Nanobody substitutions against a LexA repressor DNA-binding domain

The target is a bacterial LexA repressor DNA-binding domain-containing protein.

Target sequence: MDPLTEKQAACLQAIKTFHRIHGYAPSQSDLMRALGRNHKRSIQQTLAILKRKGAVDWAPGVARSIRAID

Starting nanobody, numbered sequentially along the chain: QVQLVESGGGLVQAGGSLRLACIASGRTSSINAMAWFRQAPGKEREFVAAIRLSDGSTYYGESVKGRFTISRDNAKNTVYLQMNRLKPEDTAVYFCAALRFWFPDYVDEELVDFWGQGTQVTVSS

Here is the predicted structure of the unmutated complex.
Amino acid sequence: MDPLTEKQAACLQAIKTFHRIHGYAPSQSDLMRALGRNHKRSIQQTLAILKRKGAVDWAPGVARSIRAID
Amino acid sequence: QVQLVESGGGLVQAGGSLRLACIASGRTSSINAMAWFRQAPGKEREFVAAIRLSDGSTYYGESVKGRFTISRDNAKNTVYLQMNRLKPEDTAVYFCAALRFWFPDYVDEELVDFWGQGTQVTVSS
């Protein structure tokens, strides 16, 4: 797996931490607020990169389905 | 790595004011929030204030709301804590904190990625 940038690693850790704290997956809006992103496309691009690198996955069309892959 | 250096602590009489500063250096590009925590003798470290670096939104612990103001200077990688109407119960070591991500509805020191060394604030009656 290609290494993560610091921003990509922060997003992955935010996904994991949100799950641990709340017991359900974060929305894209939850991640935008947590990471200080002002535009939805910014978080969508980071998530696409994380999925391409094998760090996360989700079910297309299913809300709150983002999961970190161990 | 990120280094945080606090300054501005000291001894002050009740009712007085004090301004703390925290300068961040190093690999700061992944830092999205900065915060102040404090620890009084014999107590757990508690949240004081935070600022989201992306938009400047501020958050305060209930015990300091209305008396303390967190702010930032983007050009200097510095955050400040203006502490007004100080009380003896504000006596504590104040720690600067940096976070890669921030959840406003969950405030816990476990989320802090980098800590400063702390600065003592003592409020005499």
């Amino acid at each position: 797996m290609d290494p993560l940038t610091e921003k990509q690693a922060a997003c992955l850790q935010a996904i994991k931490t949100f799950h641990r704290i709340h017991g359900y997956a974060p929305s894209q809006s939850d991640l935008m607020r947590a990471l200080g992103r002002n535009h939805k496309r910014s978080i969508q691009q980071t998530l696409a990169i994380l999925k391409r690198k094998g760090a996360v996955d989700w079910a297309p069309g299913v809300a709150r389905s983002i999961r970190a892959i161990d | 790595q990120v280094q945080l250096v606090e300054s501005g602590g000291g001894l002050v009489q009740a009712g007085g004011s004090l301004r703390l500063a925290c300068i961040a250096s190093g690999r700061t590009s992944s830092i999205n929030a900065m915060a102040w925590f404090r620890q009084a003798p014999g107590k757990e470290r508690e949240f004081v204030a935070a600022i989201r670096l992306s938009d400047g939104s501020t958050y305060y612990g209930e015990s300091v709301k209305g008396r303390f103001t967190i702010s930032r200077d983007n050009a200097k990688n510095t955050v400040y804590l203006q502490m007004n109407r100080l009380k003896p119960e504000d006596t504590a070591v104040y720690f600067c904190a940096a976070l890669r991500f921030w959840f406003p509805d969950y405030v816990d020191e476990e989320l802090v990625d980098f800590w400063g060394q702390g600065t003592q604030v003592t409020v005499s009656s």

All structures here are predicted, and every binding outcome comes from scoring their interfaces, not from measurement.

1. What happens when F101M replaces an aromatic ring in the binder's CDR3 with a flexible side chain? Result: computed binding is about the same, and the starting design remains the parent sequence. Phe101 lies against target Gln13, Ala14, Thr17, Ala34 and Leu35. Methionine no longer reaches Ala34 or Leu35, and binder Arg100 loses target Ala10. The contacts do not explain why these losses are tolerated.

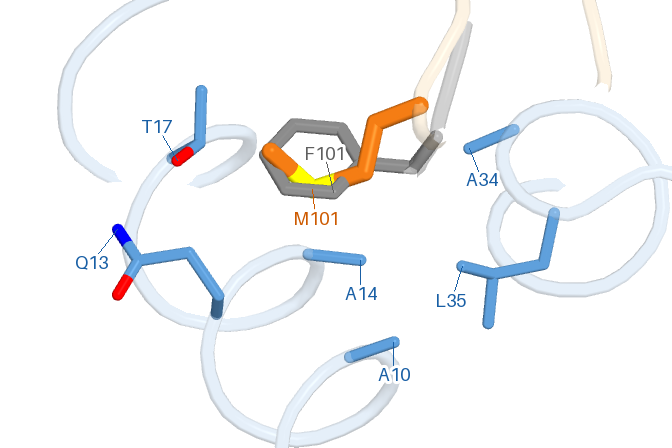
F101M beside target Ala10, Gln13, Ala14, Thr17, Ala34 and Leu35, with the old side chain gray, the new one orange and target residues blue. Throughout, dashed lines are the polar contacts of just the one model drawn; only those that persist from model to model count as bonds in the text.

2. How does the binder fare with S29G, R100N, F103D and E110D together? Result: predicted affinity decreases sharply. The candidate cannot be placed reliably on the target. In the parent sequence, Ser29 grazes target Glu6 and Lys7, Arg100 meets Ala10, Glu110 pairs with Arg20, and Phe103 covers Ala14, Thr17, Phe18, Ile21 and Ala34. Putting charged aspartate on that largely nonpolar patch is a plausible cause, though no substitution is isolated.

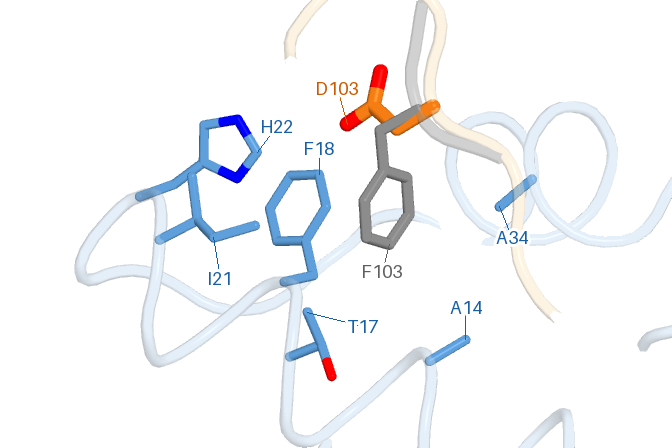
F103D, overlaid on the earlier design's pose, with target Ala14, Thr17, Phe18, Ile21, His22 and Ala34.

3. Does ring size matter when CDR3 receives W102F? Result: the candidate is superior by the score and becomes the parent sequence. Both residues make a backbone-to-backbone hydrogen bond with target Ala34, which does not require tryptophan's side chain. Binder Leu111 also gains contact with target Thr17, so the smaller ring may let the loop settle more favorably.

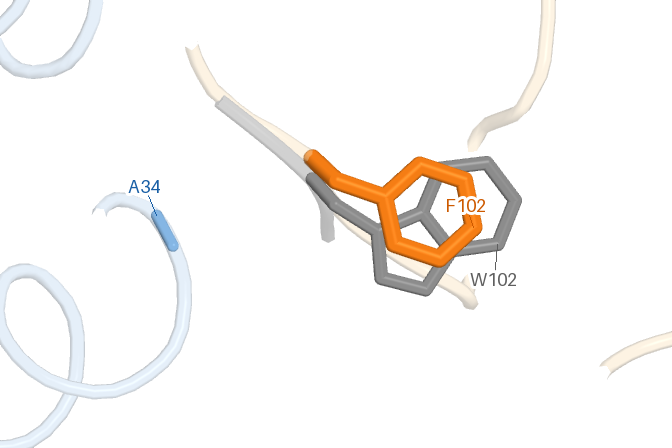
W102F next to target Ala34.

4. What follows from pairing F101P with F103Y? Result: computed binding goes down steeply, and the pair is dropped. With no dependable pose, the new contacts are unknown. Both phenylalanines normally rest on the target's helices around Ala14, Thr17 and Ala34. Proline removes an aromatic ring and constrains the backbone, while tyrosine brings a hydroxyl to a hydrophobic surface. Either could be responsible.

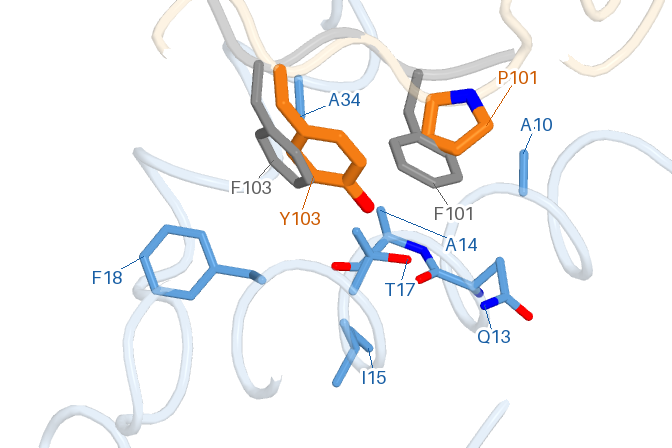
F101P and F103Y, superimposed on the earlier pose, near target Gln13, Ala14, Thr17, Phe18 and Ala34.

5. Is there room for the larger side chains of N32Q and F101W? Result: the pair is predicted to be very harmful. In the parent sequence, CDR1 Asn32 hydrogen-bonds to the backbone of target Ala34 and, like Phe101, touches target Leu35. The candidate has no trustworthy binding arrangement. Crowding is a reasonable inference, but it cannot be assigned to either substitution.

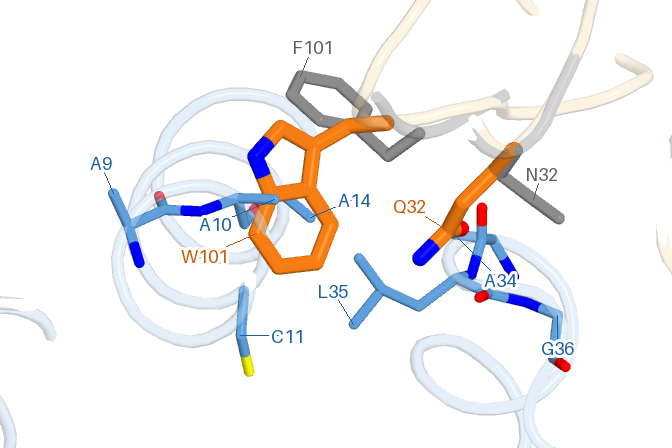
F101W and N32Q, laid over the earlier pose, near target Ala10, Ala14, Ala34, Leu35 and Gly36.

6. What do S29D, N32S, S54G and R100Y do across the three binding loops? Result: this candidate is far inferior by the score. Its placement is uncertain. The substitutions disturb Ser29's glancing contact with target Lys7, Asn32's hold on Ala34 and Leu35, Ser54's contact with Gly36 and Arg100's with Ala10. Shortening Asn32 might sacrifice its hydrogen bond, but the effects cannot be separated.

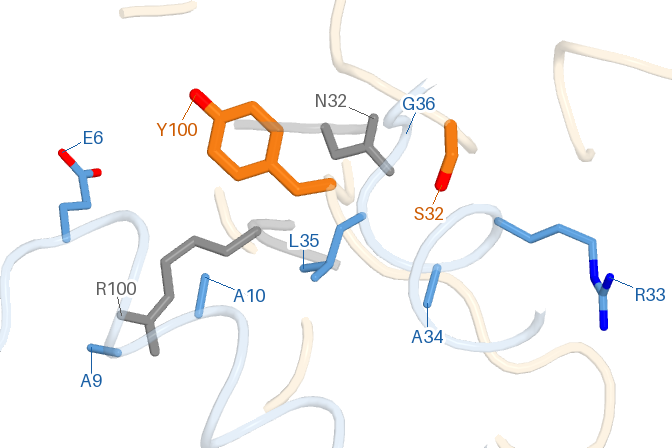
R100Y and N32S with target Glu6, Ala10, Arg33, Ala34, Leu35 and Gly36.

7. What if R52F exchanges a CDR2 charge for an aromatic ring? Result: predicted affinity increases, and the substitution is carried forward. Arg52 only brushes target Arg33, whereas Phe52 sits against both Arg33 and Ala34. Closer packing and the removal of a positive charge near another probably help. The gain comes despite losing binder Asp105's hydrogen bond to target His22 and binder Glu110's salt bridge to target Arg20.

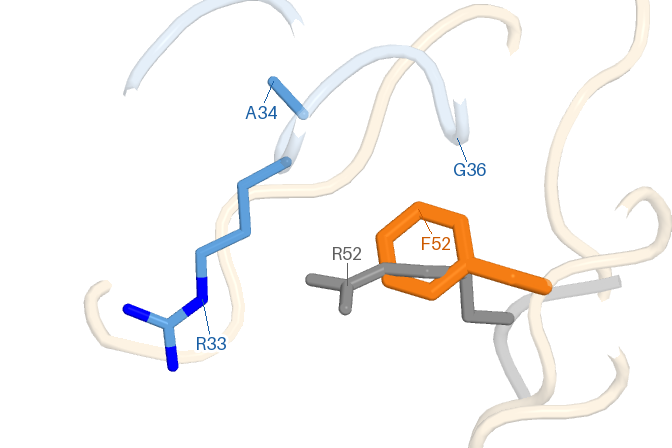
R52F beside target Arg33, Ala34 and Gly36.

8. How do S30G, S54K, R100F and F103Y act in combination? Result: computed binding goes down a long way. No reliable pose emerges. Previously, binder Ser30 touches target Glu6, Ser54 hydrogen-bonds to Gly36's backbone, Arg100 meets Ala10 and Gln13, and Phe103 occupies the patch around Phe18 and Ile21. F103Y also appears in candidate 4, which casts suspicion on the added hydroxyl without isolating it.

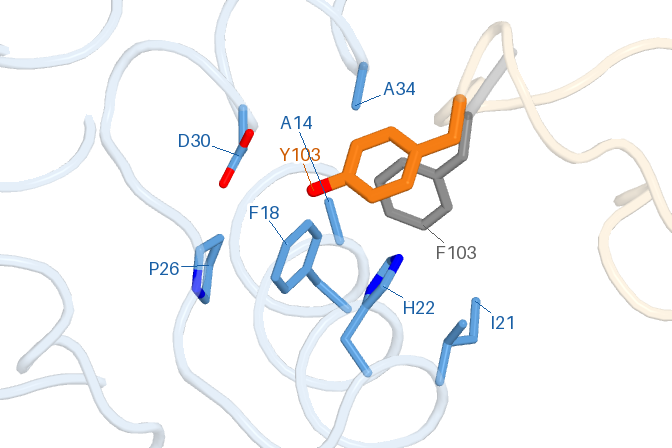
F103Y, placed on the earlier pose, among target Ala14, Phe18, Ile21, His22, Pro26, Asp30 and Ala34.

9. What comes of S54N, T58A, R100Y and E110S? Result: the set is predicted to be helpful, and all four enter the parent sequence. Asn54 stays against target Gly36 and hydrogen-bonds to Asn38, where serine bonded to Gly36's backbone. Tyr100 keeps target Ala10 but gives up Gln13, and binder Ser30 gains a hydrogen bond to target Glu6. Binder positions 58 and 110 make no persistent contact before or after. The new hydrogen bonds may contribute, but the credit belongs to the group.

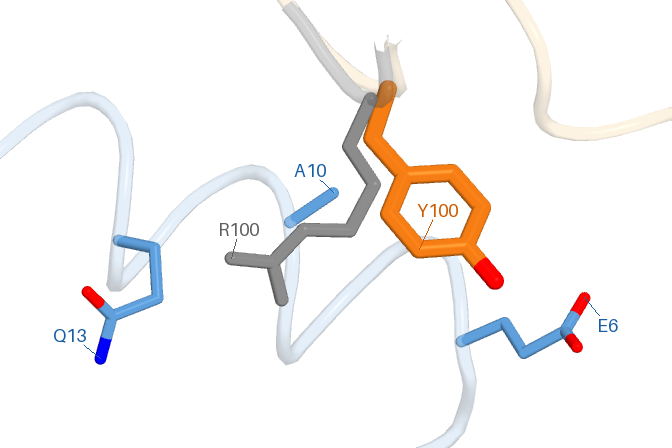
R100Y with target Glu6, Ala10 and Gln13.

10. Where do N54D, Y100F, F101I and F102Y take the design? Result: predicted affinity decreases greatly, and the set is discarded. The candidate lacks a credible pose. Aspartate removes the amide with which Asn54 bonds to target Asn38, while the other substitutions alter the CDR3 stretch spanning target Ala10, Ala14 and Ala34. Branched isoleucine may be a poor replacement for Phe101's broad ring, though it is not tested alone.

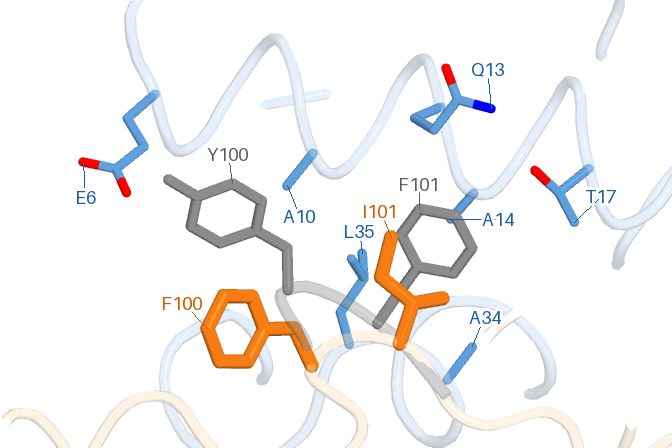
F101I and Y100F near target Glu6, Ala10, Gln13, Ala14, Thr17, Ala34 and Leu35.

11. What is the effect of Y106Q, further along CDR3? Result: it is predicted to be strongly harmful. Both tyrosine and glutamine touch target Ile21, so the contact pattern alone does not explain the drop. An aromatic face may cover this hydrophobic side chain much better than a flexible, polar amide can.

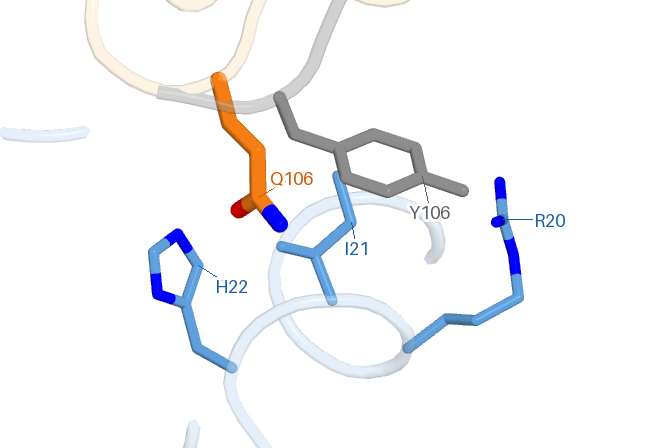
Y106Q beside target Arg20, Ile21 and His22.

12. How does the binder respond to A33V in CDR1 and E109P in CDR3? Result: computed binding goes up, making this the new parent sequence. Neither position has a lasting target contact before or after, yet binder Phe52 now also reaches target Gly36. Valine's bulk or proline's rigidity may shape the loops indirectly, although their separate contributions are unknown.

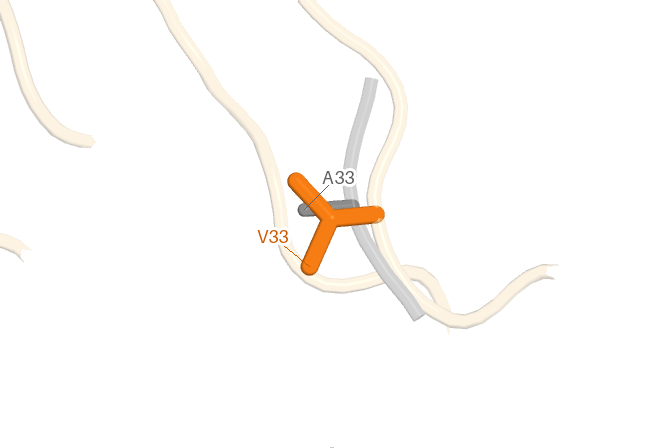
A33V, with no target residue close enough to be drawn.

13. What does S30N, a hydroxyl-to-amide exchange in CDR1, bring? Result: predicted affinity is essentially unchanged, so Ser30 stays. Asparagine preserves the hydrogen bond and packing with target Glu6 and extends to Lys7, while binder Asp105 regains its bond to target His22. Either small polar residue seems adequate, and added contacts need not mean a better prediction.

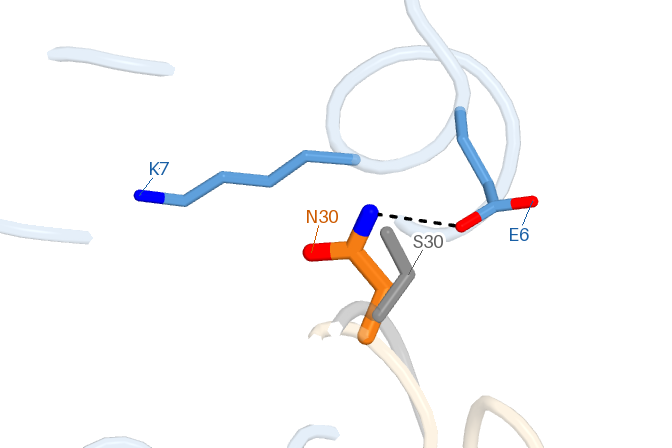
S30N next to target Glu6 and Lys7.

14. How does F101M behave in the present parent sequence? Result: the candidate is far inferior by the score. Methionine retains target Gln13 and Ala14 but loses Thr17, Ala34 and Leu35, and binder Phe52 also loses Ala34. A salt bridge from binder Arg27 to target Glu6 and a hydrogen bond from binder Asp105 to target His22 do not compensate. This substitution is neutral in candidate 1, where it keeps Thr17, suggesting that the revised interface depends more heavily on the ring.

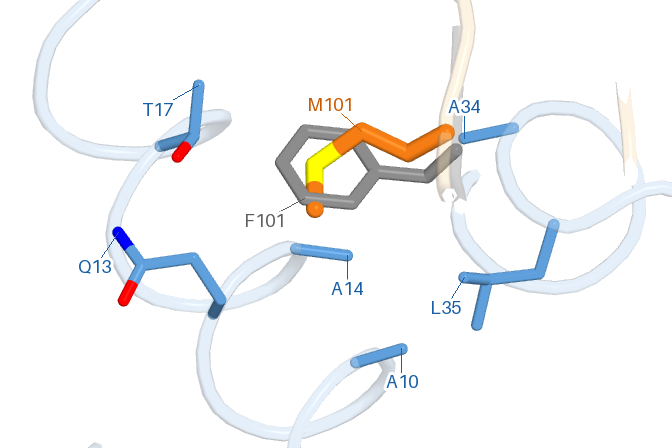
F101M among target Ala10, Gln13, Ala14, Thr17, Ala34 and Leu35.

15. Does removing a CDR1 charge with R27N change anything? Result: it is predicted to be harmless, but brings no gain and is not kept. Arginine and asparagine both merely skim target Glu6. The salt bridge that Arg27 forms in some other candidates therefore appears dispensable here.

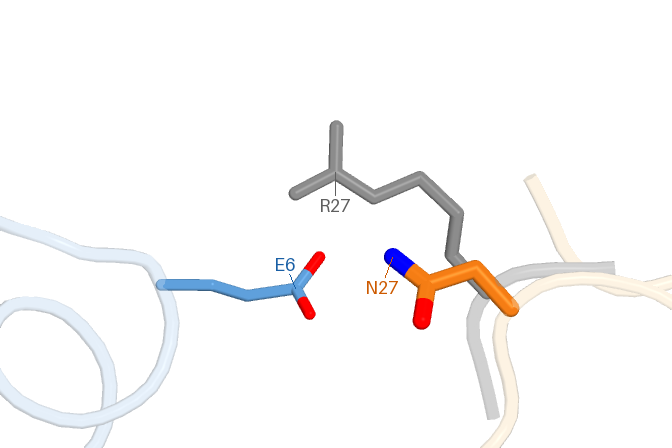
R27N near target Glu6.

16. What happens when Y100R restores the starting residue? Result: computed binding holds about level, and Tyr100 remains. Arginine keeps target Ala10 and adds Gln13. Meanwhile, target Glu6 gains a salt bridge with binder Arg27 and loses its hydrogen bond with binder Ser30. These exchanges may roughly cancel.

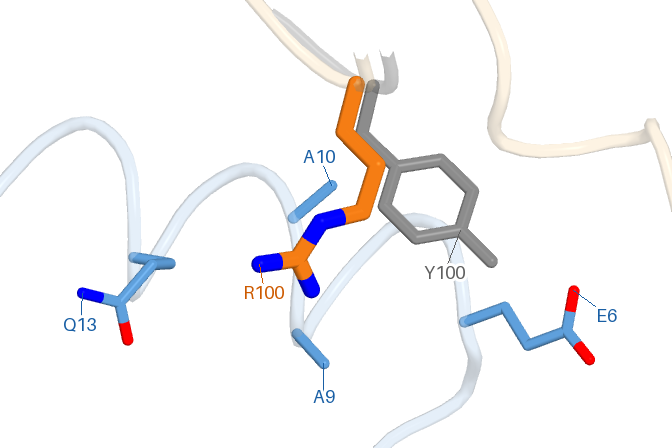
Y100R with target Glu6, Ala9, Ala10 and Gln13.

17. How do the hydrophobic replacements F52W and Y106L perform? Result: predicted affinity decreases severely. Trp52 hydrogen-bonds to the backbone of target Arg33 but loses Phe52's fit against Arg33, Ala34 and Gly36. Leu106 still meets target Ile21, without an aromatic ring. Either substitution could be costly, and candidate 11 already shows that simply touching Ile21 is not enough.

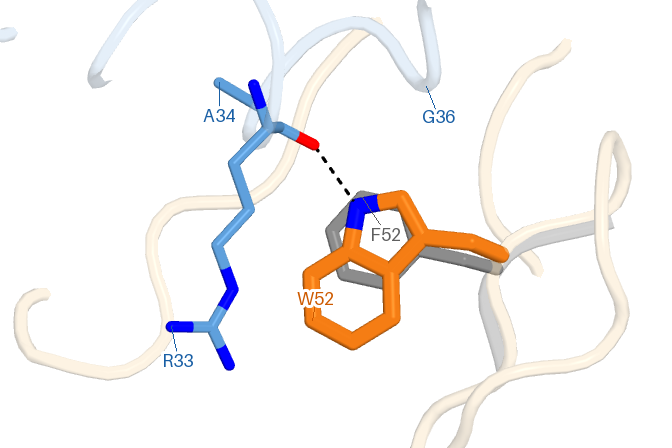
F52W beside target Arg33, Ala34 and Gly36.

18. What about Y100I, which puts a branched side chain into CDR3? Result: computed binding goes down. Contact with target Ala10 persists. Binder Ser30 loses its hydrogen bond to target Glu6, while binder Arg27 pairs with Glu6 and binder Asp105 bonds to target His22. The neutral Y100R loses the same Ser30 bond, so that loss is an insufficient explanation. Isoleucine's shorter reach or branching near the backbone may fit less well.

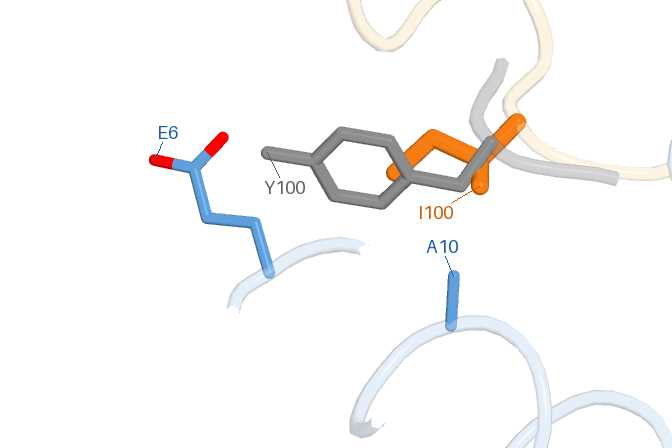
Y100I near target Glu6 and Ala10.

19. What is the combined effect of N54G, Y100F, Y106F and L111R? Result: the candidate is inferior by the score and is set aside. Gly54 gives up the contacts with target Gly36 and Asn38. Phe100 touches target Glu6 as well as Ala10, Phe106 retains Ile21, and Arg111 replaces nonpolar contact with Thr17 by a hydrogen bond. Binder Phe103 also loses target Ile21. The lost CDR2 bonds and thinner hydrophobic coverage are plausible causes, but neither is isolated.

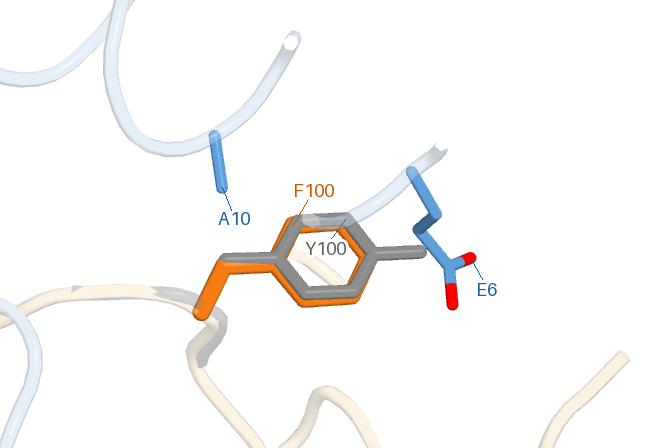
Y100F beside target Glu6 and Ala10.

The best design overall is candidate 12, which carries A33V, R52F, S54N, T58A, R100Y, W102F, E109P and E110S. It is far superior to the start by the score, and its interface is predicted with confidence.

Final sequence: QVQLVESGGGLVQAGGSLRLACIASGRTSSINVMAWFRQAPGKEREFVAAIFLNDGSAYYGESVKGRFTISRDNAKNTVYLQMNRLKPEDTAVYFCAALYFFFPDYVDPSLVDFWGQGTQVTVSS

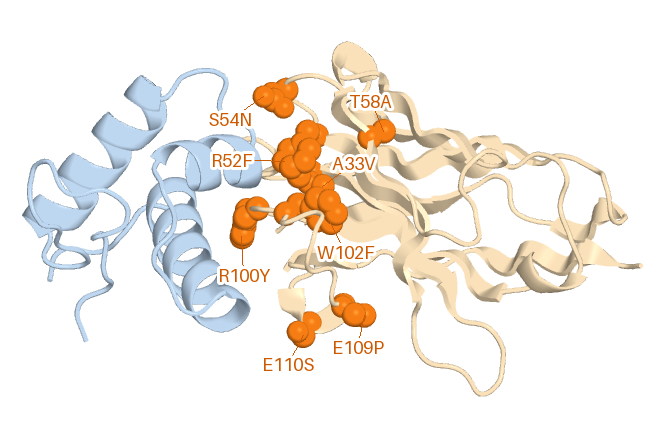
The whole final complex, with the target pale blue, the binder pale orange and side chains that differ from the start as orange spheres.

What does this target want from a binder? The predictions favor an aromatic CDR3 over its largely nonpolar helical surface. Binder Phe101 spans target Gln13, Ala14, Thr17, Ala34 and Leu35, Phe103 covers the patch around Phe18 and Ile21, Tyr106 lies against Ile21, and Leu111 meets Thr17. Binder position 102 bonds through its backbone to target Ala34, with phenylalanine favored over tryptophan. Position 100, over target Ala10, accepts tyrosine or arginine better than isoleucine.

Around this core, the predictions favor binder Phe52 against target Arg33, Ala34 and Gly36, together with small hydrogen-bonding residues: serine or asparagine at 30 for target Glu6, Asn32 for the backbone of Leu35, and Asn54 for Gly36 and Asn38. Binder Val33 and Pro109 are favored as a pair, apparently without direct contact.

The predictions argue against methionine at binder position 101 in the final setting and glutamine at 106. Combined substitutions also warn, less conclusively, against polar groups at 103, tryptophan at 52 and glycine at 54. Peripheral salt bridges appear optional, and gaining one is not expected to make up for lost aromatic packing.